# Changing a nanobody against a Streptomyces DUF4913 protein

The target was a DUF4913 domain-containing protein from Streptomyces.

Target sequence: MLYLGGHDYEDALFQLVEWTHNVLLPVYGREVTSTALWCSRWWEHPEAVAQLHGLWLAWAELSNPAQDMTGPAAWHRDFLGPVMATLRDPMGPFAGCKPGNHRPKDVPQMESPFVAADG

Starting nanobody, numbered sequentially along the chain: QVQLQESGGGLVQAGDSLRLSCAASGRTSEIYAIGWFRQAPGKEREFVAGIEWSDGITHYADFVKGRFTISRDNVKNTVYLQMNSLKPEDTAVYYCAALVVPIFTSRAKHYKYWGQGTQVTVSS

Folding the sequences together gives this model.
């Protein structure tokens, strides 16, 4: 989703929310704890959206055993595990969020590496 | 399933007021928001106003300009669109629709459940 804007972003986001809430979380969701975070408003975290979007695309590629009998196992090993570990990390994208209490993040200060030459 | 039933349409004169109702039934716990859309002949459906089901946050299209007010009655599971200072340009079929994804949007394509529509005709 990093490459999308406007209506294309919105369309992809709605599909991602549908997949995440109807496919991913019913099977792989876990109890939220202080050591395994999950924000109930995850779509308001751009990093989480980007990670889940990639996970969803990999699912589309690998989940059909008629196409590749090893695809589902590869998805679990190579994509699901690492992505969910990243999202659940107490220092990860959901740091500072509590059940029912979404906290938006500030972007780090970005200074220019360029200095005016005529000063 | 969610069922939506519009009522309150009719023929009125320019400058008149009209109140539309959208009654929701069935699995209303699925509803994140109710939106009103309208469609004039030969045109695409366009967003008019929306209200988030649980917290009552309202959204309005720019052309409304304070003439229309959306509200809800949680006891009756009903959403109202109060339309004041009606113009002939407001003539359209008005639809209520339910959004079940927890992200508000004014784009009709993302609304899952739709009513059958109610005709509003404003004569000059």
């Amino acid at each position: 989703m990093l490459y999308l804007g406007g209506h294309d972003y919105e369309d992809a986001l709605f599909q991602l929310v549908e997949w995440t809430h109807n496919v991913l979380l019913p099977v792989y969701g876990r109890e939220v704890t202080s050591t395994a975070l999950w924000c109930s408003r995850w779509w308001e975290h751009p990093e989480a959206v980007a990670q889940l979007h990639g996970l969803w695309l990999a699912w589309a590629e690998l989940s059909n055993p008629a196409q590749d009998m090893t695809g589902p196992a590869a998805w679990h090993r190579d994509f699901l595990g690492p992505v969910m570990a990243t999202l659940r990390d107490p220092m990860g994208p959901f740091a500072g969020c509590k059940p029912g209490n979404h906290r938006p993040k500030d972007v780090p200060q970005m200074e220019s590496p360029f200095v005016a030459a005529d000063g | 399933q969610v069922q939506l039933q519009e009522s309150g349409g009719g023929l009125v004169q320019a400058g008149d007021s009209l109140r539309l109702s959208c009654a929701a039934s069935g699995r209303t716990s699925e509803i994140y928001a109710i939106g009103w859309f309208r469609q004039a002949p030969g045109k695409e459906r366009e967003f008019v106003a929306g209200i988030e089901w649980s917290d009552g946050i309202t959204h309005y299209a720019d052309f409304v300009k304070g003439r229309f007010t959306i509200s809800r009655d949680n006891v009756k599971n009903t959403v109202y669109l109060q339309m004041n200072s009606l113009k002939p340009e407001d003539t359209a079929v008005y639809y209520c629709a339910a959004l079940v994804v927890p992200i508000f949007t004014s784009r009709a394509k993302h609304y899952k459940y739709w009513g059958q529509g109610t005709q509003v005709t404003v004569s000059s």

All structures and outcomes here came from computational prediction, and none was measured in an assay.

## Methionine in place of Pro102, lysine in place of Thr105

The first candidate changed the nanobody's CDR3 loop, where Pro102 rested against the target's His21 and Trp43, and Thr105 hydrogen-bonded to its Glu10 and touched its Phe14. The pair was predicted to bind far worse than the starting design, which remained the current lead. No reliable bound structure emerged. Losing proline's rigidity may have mattered, but neither change could be blamed individually.

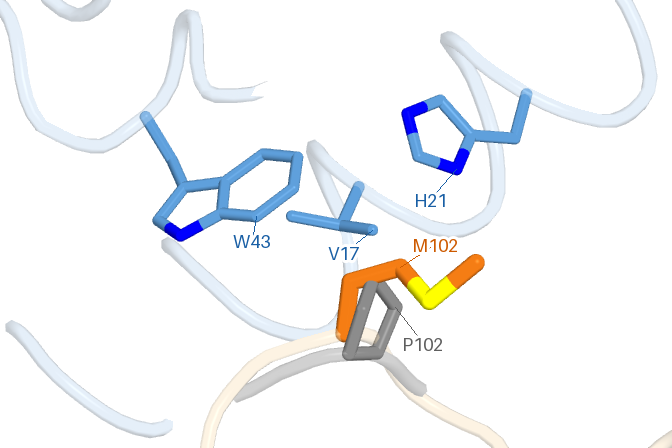
Methionine in place of Pro102, overlaid on the earlier design's pose near target Val17, His21 and Trp43, with the old side chain gray, the new one orange and target residues blue. Throughout, dashed lines are the polar contacts of just the one model drawn; the description keeps to bonds found in a majority of the models.

## Phenylalanine in place of Ile103, histidine in place of Ser106

Ile103 sat on a hydrophobic patch formed by the target's Leu13, Phe14 and Trp43, while Ser106 had no lasting contact. This candidate underperformed badly in silico, and its position on the target was uncertain. A broad aromatic ring may have fitted the patch poorly, though this pair alone could not show that.

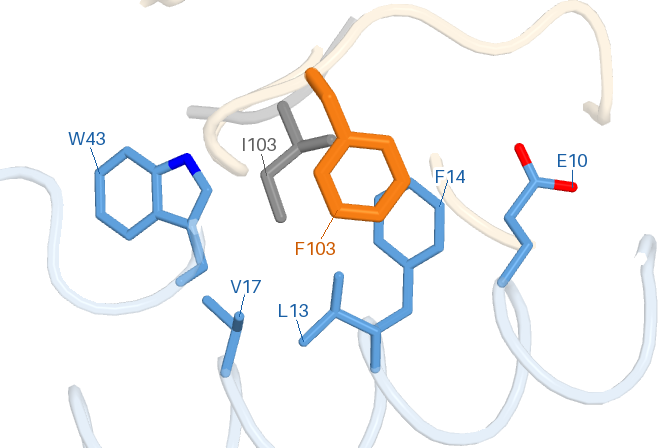
Phenylalanine in place of Ile103, near target Leu13, Phe14 and Trp43.

## Lysine in place of Ile103, methionine in place of His110

Along with Ile103 on the hydrophobic patch, this candidate replaced His110, which lay against the target's Glu10, Asp11 and Phe14 and hydrogen-bonded to Asp11. The changes were predicted to weaken binding sharply, leaving no trustworthy complex. Either could have been costly: lysine brought charge to a greasy surface, and methionine could not supply histidine's hydrogen bond.

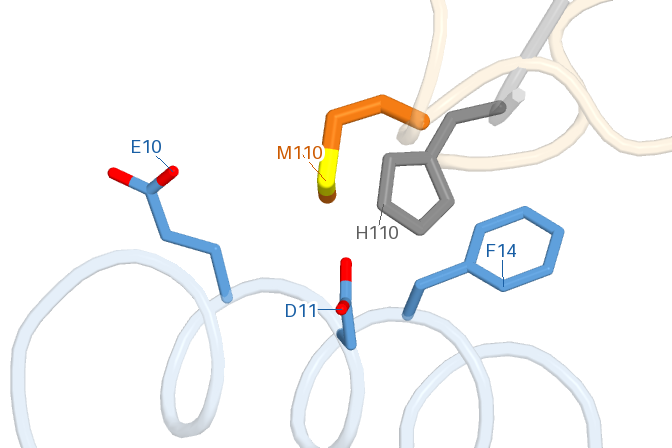
Methionine in place of His110, near target Glu10, Asp11 and Phe14.

## Proline in place of Ile103

Here the isoleucine on the hydrophobic patch was changed alone. The candidate was predicted to bind about as well as the current lead and was not adopted.

Proline still reached the target's Leu13, Phe14 and Trp43, suggesting that its compact, nonpolar ring could cover similar ground. Elsewhere, the nanobody's Asp55 gained a salt bridge to target Arg41, and its His110 lost contact with target Glu10.

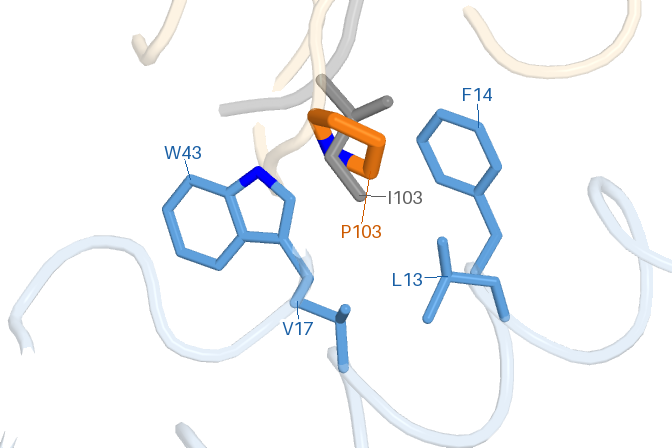
Proline in place of Ile103, near target Leu13, Phe14 and Trp43.

## Histidine in place of Pro102, lysine in place of Arg107

Pro102 touched the target's His21 and Trp43. Arg107, also in CDR3, lay against the target's His7 and Glu10, hydrogen-bonded to the His7 backbone and formed salt bridges with Glu10 and Asp11. Predicted binding was far worse, with no dependable pose. Lysine kept the charge but lacked arginine's forked tip, which can hold several partners at once; the lost proline was another possible cause.

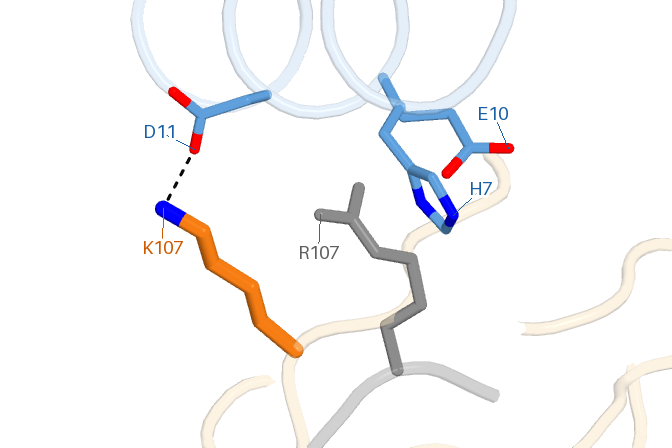
Lysine in place of Arg107, near target His7, Glu10 and Asp11.

## Valine in place of Pro102, tryptophan in place of Arg107

The same positions changed again, one beside the target's His21 and Trp43, the other facing its acidic Glu10 and Asp11. In silico, the candidate fell far short of the current lead and could not be placed with confidence. Uncharged tryptophan could form no salt bridges, and valine may have loosened the loop.

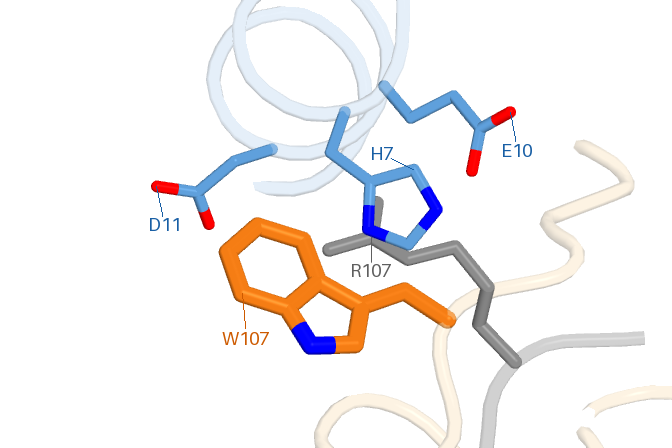
Tryptophan in place of Arg107, near target His7, Glu10 and Asp11.

## Glutamine in place of Arg107

This candidate changed only the arginine that linked the target's His7, Glu10 and Asp11. That was predicted to weaken binding greatly, and no convincing complex formed. Glutamine can hydrogen-bond but is shorter and neutral, so the site probably depended on arginine's charge, reach or shape.

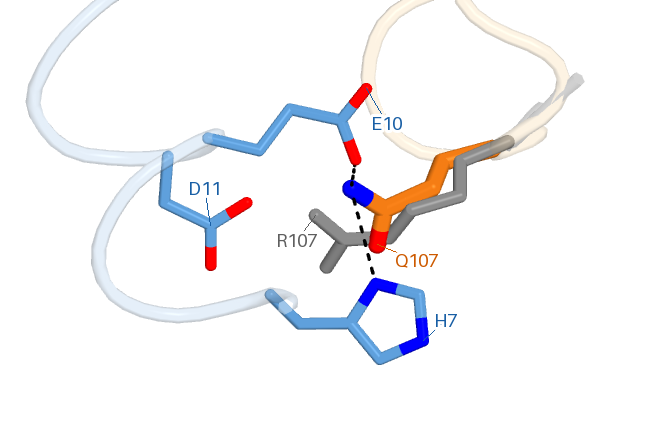
Glutamine in place of Arg107, near target His7, Glu10 and Asp11.

## Tyrosine in place of Thr105, lysine in place of Arg107

Both original residues engaged the target's Glu10, Thr105 through a hydrogen bond and Arg107 through a salt bridge. The candidate was predicted to bind much worse, and its pose was unresolved. Losing arginine was a plausible cause, which left the effect of the bulky tyrosine unknown.

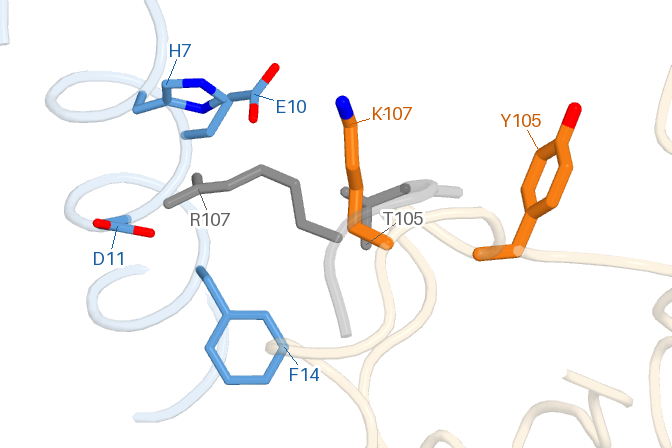
Tyrosine in place of Thr105 and lysine in place of Arg107, near target His7, Glu10, Asp11 and Phe14.

## Leucine in place of Ile103, lysine in place of Arg107

These were conservative changes to the residues on the target's hydrophobic patch and its acidic pair, respectively. Together they underperformed by a wide margin in silico, giving no credible bound structure. Preserving hydrophobicity and charge was apparently insufficient, perhaps because shape mattered at one or both sites.

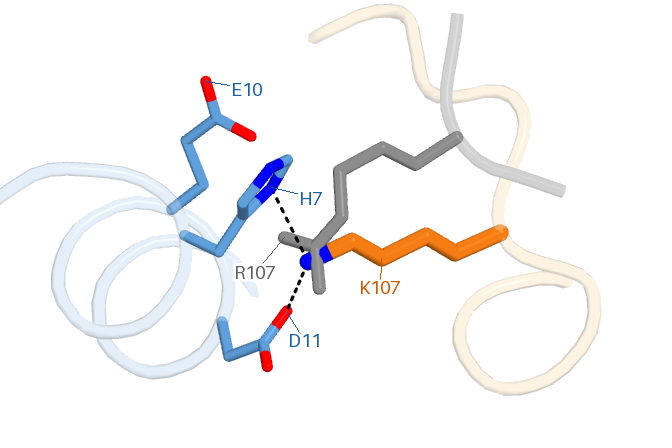
Lysine in place of Arg107, beside target His7, Glu10 and Asp11.

## Methionine in place of Pro102, arginine in place of Ile103

Between them, Pro102 and Ile103 covered the target's Leu13, Phe14, His21 and Trp43. Replacing both was predicted to weaken binding severely, with no settled pose. Long, flexible side chains, one of them charged, were probably poor substitutes on this largely nonpolar surface.

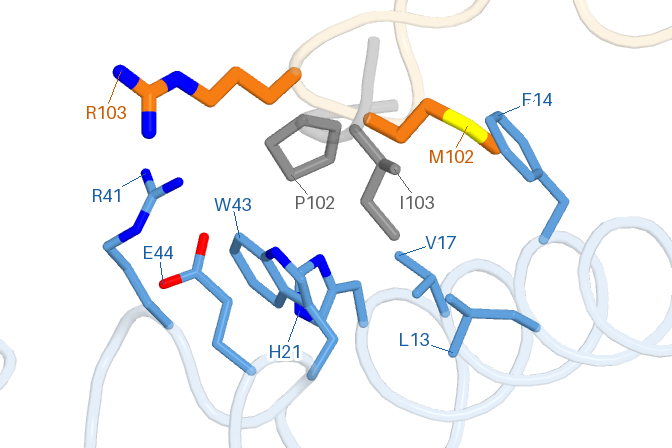
Methionine in place of Pro102 and arginine in place of Ile103, overlaid on the earlier design's pose near target Leu13, Phe14, His21 and Trp43.

## Histidine in place of Ser106

Ser106, which had no persistent contact with the target, was now changed alone. Predicted binding was essentially unchanged, and the starting design stayed the current lead. Histidine also stayed clear of the target, pointing to phenylalanine at 103 as the likely problem when those changes were paired.

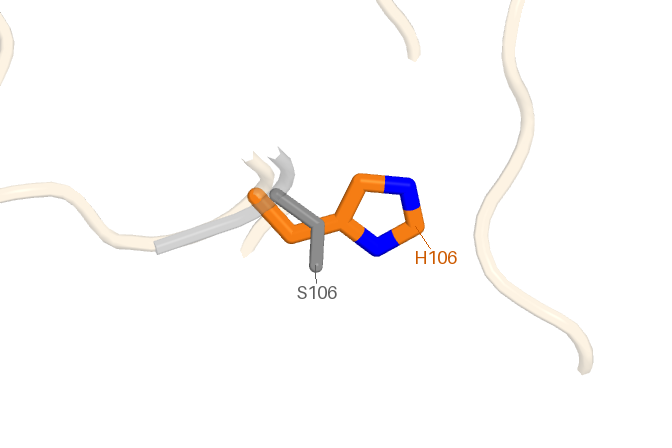
Histidine in place of Ser106, with no target residue near enough to draw.

## Alanine in place of Ile103

This change trimmed the side chain touching the target's Leu13, Phe14 and Trp43 to a methyl group. The candidate was predicted to bind far worse and had no reliable placement. Alanine presumably covered too little of the patch, whereas proline had offered more nonpolar surface and a stiffer backbone.

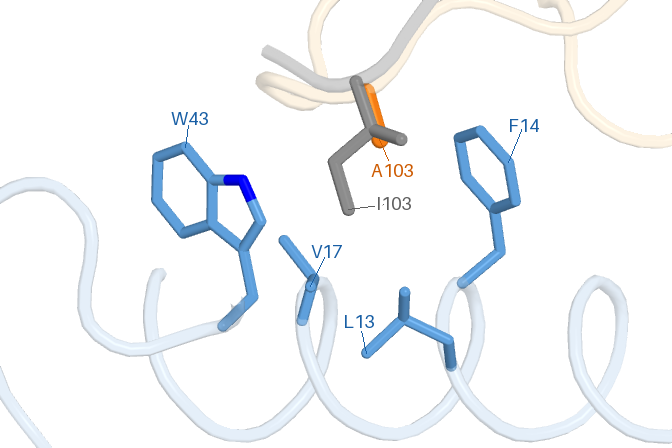
Alanine in place of Ile103, near target Leu13, Phe14 and Trp43.

## Asparagine in place of His110

His110 hydrogen-bonded to the target's Asp11 while lying against its Glu10 and Phe14. With asparagine there, the nanobody underperformed heavily in silico, and the complex was poorly defined. Asparagine can donate hydrogen bonds, so histidine's ring shape or reach probably mattered too.

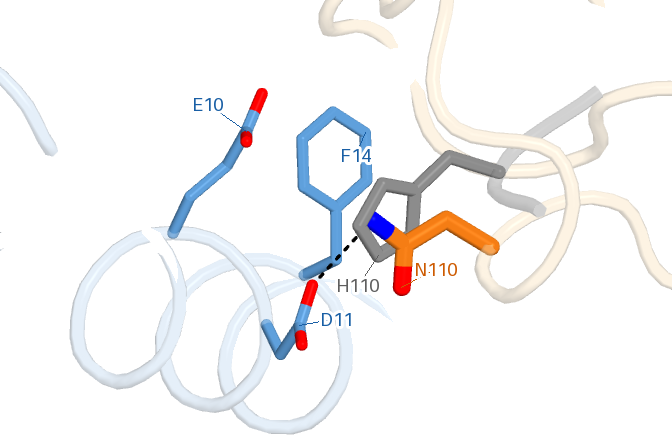
Asparagine in place of His110, near target Glu10, Asp11 and Phe14.

## Tryptophan in place of Ile103, glutamine in place of Arg107

This pair altered the contacts with the target's hydrophobic patch and with its His7, Glu10 and Asp11. It was predicted to bind much worse, again without a clear pose. Glutamine alone had already caused a large drop, so little could be learned about tryptophan.

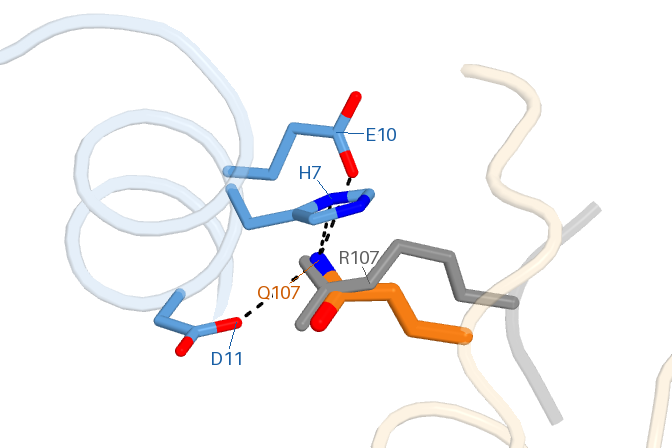
Glutamine in place of Arg107, beside target His7, Glu10 and Asp11.

## Phenylalanine in place of Tyr32, threonine in place of Val101

Tyr32, in CDR1, had no consistent target contact, while Val101, in CDR3, rested on the target's Phe14 and Val17. The candidate was predicted to bind better and became the current lead, carrying both changes forward.

Threonine, similar to valine in shape, touched the same residues, and Phe32 made no lasting contact. The contacts did not explain the gain, and neither change was tested alone.

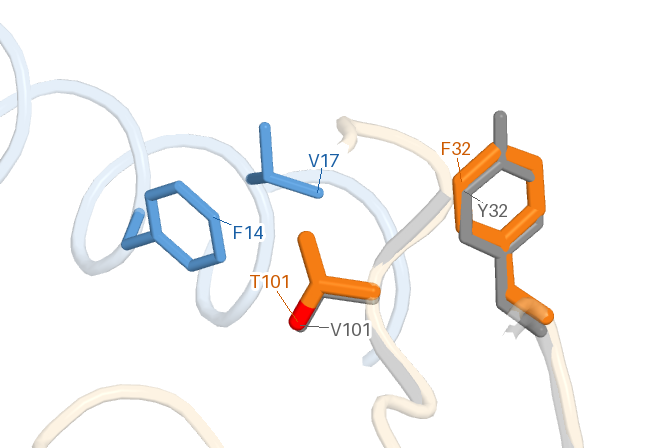
Threonine in place of Val101 and phenylalanine in place of Tyr32, with target Phe14 and Val17.

## Proline in place of Ile103, leucine in place of Thr105

In the current lead, Ile103 still met the target's Leu13, Phe14 and Trp43, and Thr105 its Glu10 and Phe14. These changes were predicted to strengthen binding, and both were kept in a new current lead.

Pro103 touched the target's Leu13 and Trp43 but not Phe14, and Leu105 had no stable contact. Nearby, Thr101 now lay against target Glu18 and hydrogen-bonded to it, and Pro102 reached target Val17. His110 no longer nestled against target Asp11, though their hydrogen bond remained.

Consecutive prolines may have settled the loop into a better fit. Proline alone had made little difference in the starting design, however, so the gain could have depended on Leu105, the inherited changes or their combination.

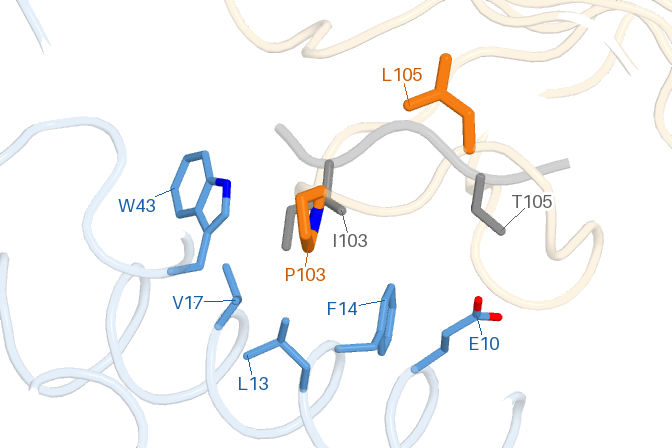
Proline in place of Ile103 and leucine in place of Thr105, near target Glu10, Leu13, Phe14 and Trp43.

## Isoleucine in place of Phe104

The nanobody's Phe104, in CDR3, leaned on the target's Tyr9, Glu10 and Leu13. This candidate outperformed the current lead in silico and replaced it. Isoleucine kept Glu10 and Leu13 but gave up Tyr9. The smaller, branched side chain may have sat more comfortably against the target's helix, although no new contact accounted for the gain.

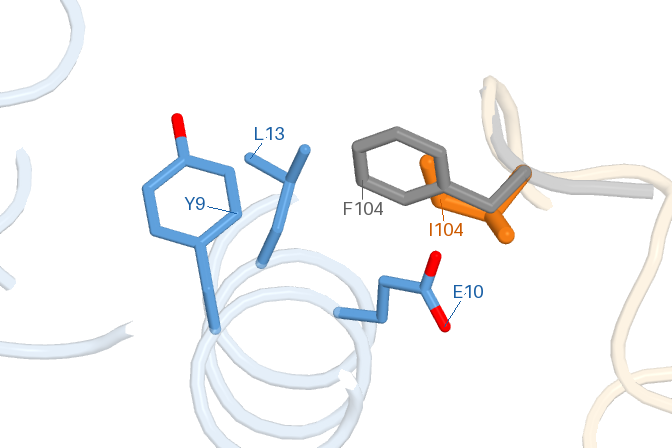
Isoleucine in place of Phe104, near target Tyr9, Glu10 and Leu13.

## Tyrosine in place of Glu52

Glu52, in the nanobody's CDR2, formed a salt bridge with Arg41 on a target loop. The change was predicted to weaken binding and was dropped. Tyrosine found no steady partner, and the nanobody's Arg107 lost its hydrogen bonds to target His7. The salt bridge may therefore have helped position the whole nanobody.

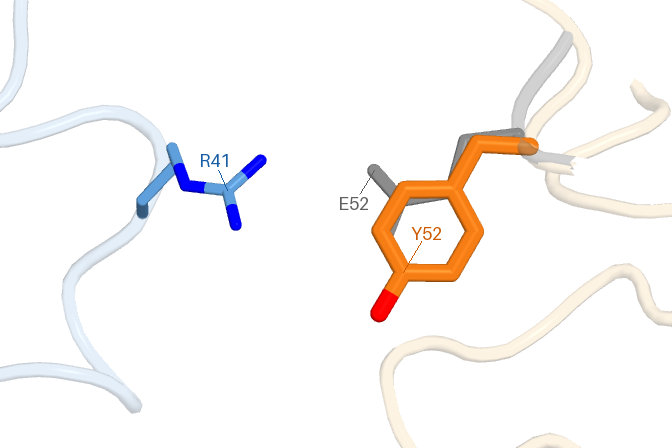
Tyrosine in place of Glu52, near target Arg41.

## The final design and what the target wants

The best design carried Phe32, Thr101, Pro103, Ile104 and Leu105. It was predicted to bind far better than the starting nanobody, with moderate confidence in the modelled interface.

Final sequence: QVQLQESGGGLVQAGDSLRLSCAASGRTSEIFAIGWFRQAPGKEREFVAGIEWSDGITHYADFVKGRFTISRDNVKNTVYLQMNSLKPEDTAVYYCAALVTPPILSRAKHYKYWGQGTQVTVSS

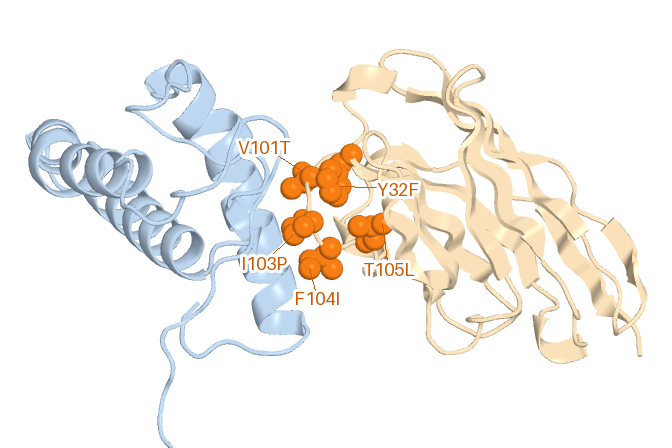
The whole final complex, with the target pale blue, the nanobody pale orange and side chains that differ from the start as orange spheres.

The predictions favored positive charge and hydrogen-bond donors facing the target's Glu10 and Asp11. The nanobody's Arg107 and His110 carried this region, and every candidate replacing either fared far worse. Its Lys109 also formed a salt bridge with target Asp11 but was never varied. The target's Arg41 called for acidic partners, supplied by Glu52 and the untested Asp55.

Across the target's Leu13, Phe14, Val17, His21 and Trp43, the predictions favored compact, mostly nonpolar side chains: threonine at 101, whose hydroxyl also reached target Glu18, prolines at 102 and 103, and isoleucine at 104. The nanobody's Phe32 also touched target Trp43 in the final model. Position 106 tolerated histidine, and the hydrogen bond from Thr105 appeared dispensable.

The predictions argued against replacing Arg107 or His110, removing the charge at 52, or shrinking 103 to alanine. Aromatic or charged residues at 103 and replacements for Pro102 also looked risky, although those were only tried alongside other changes.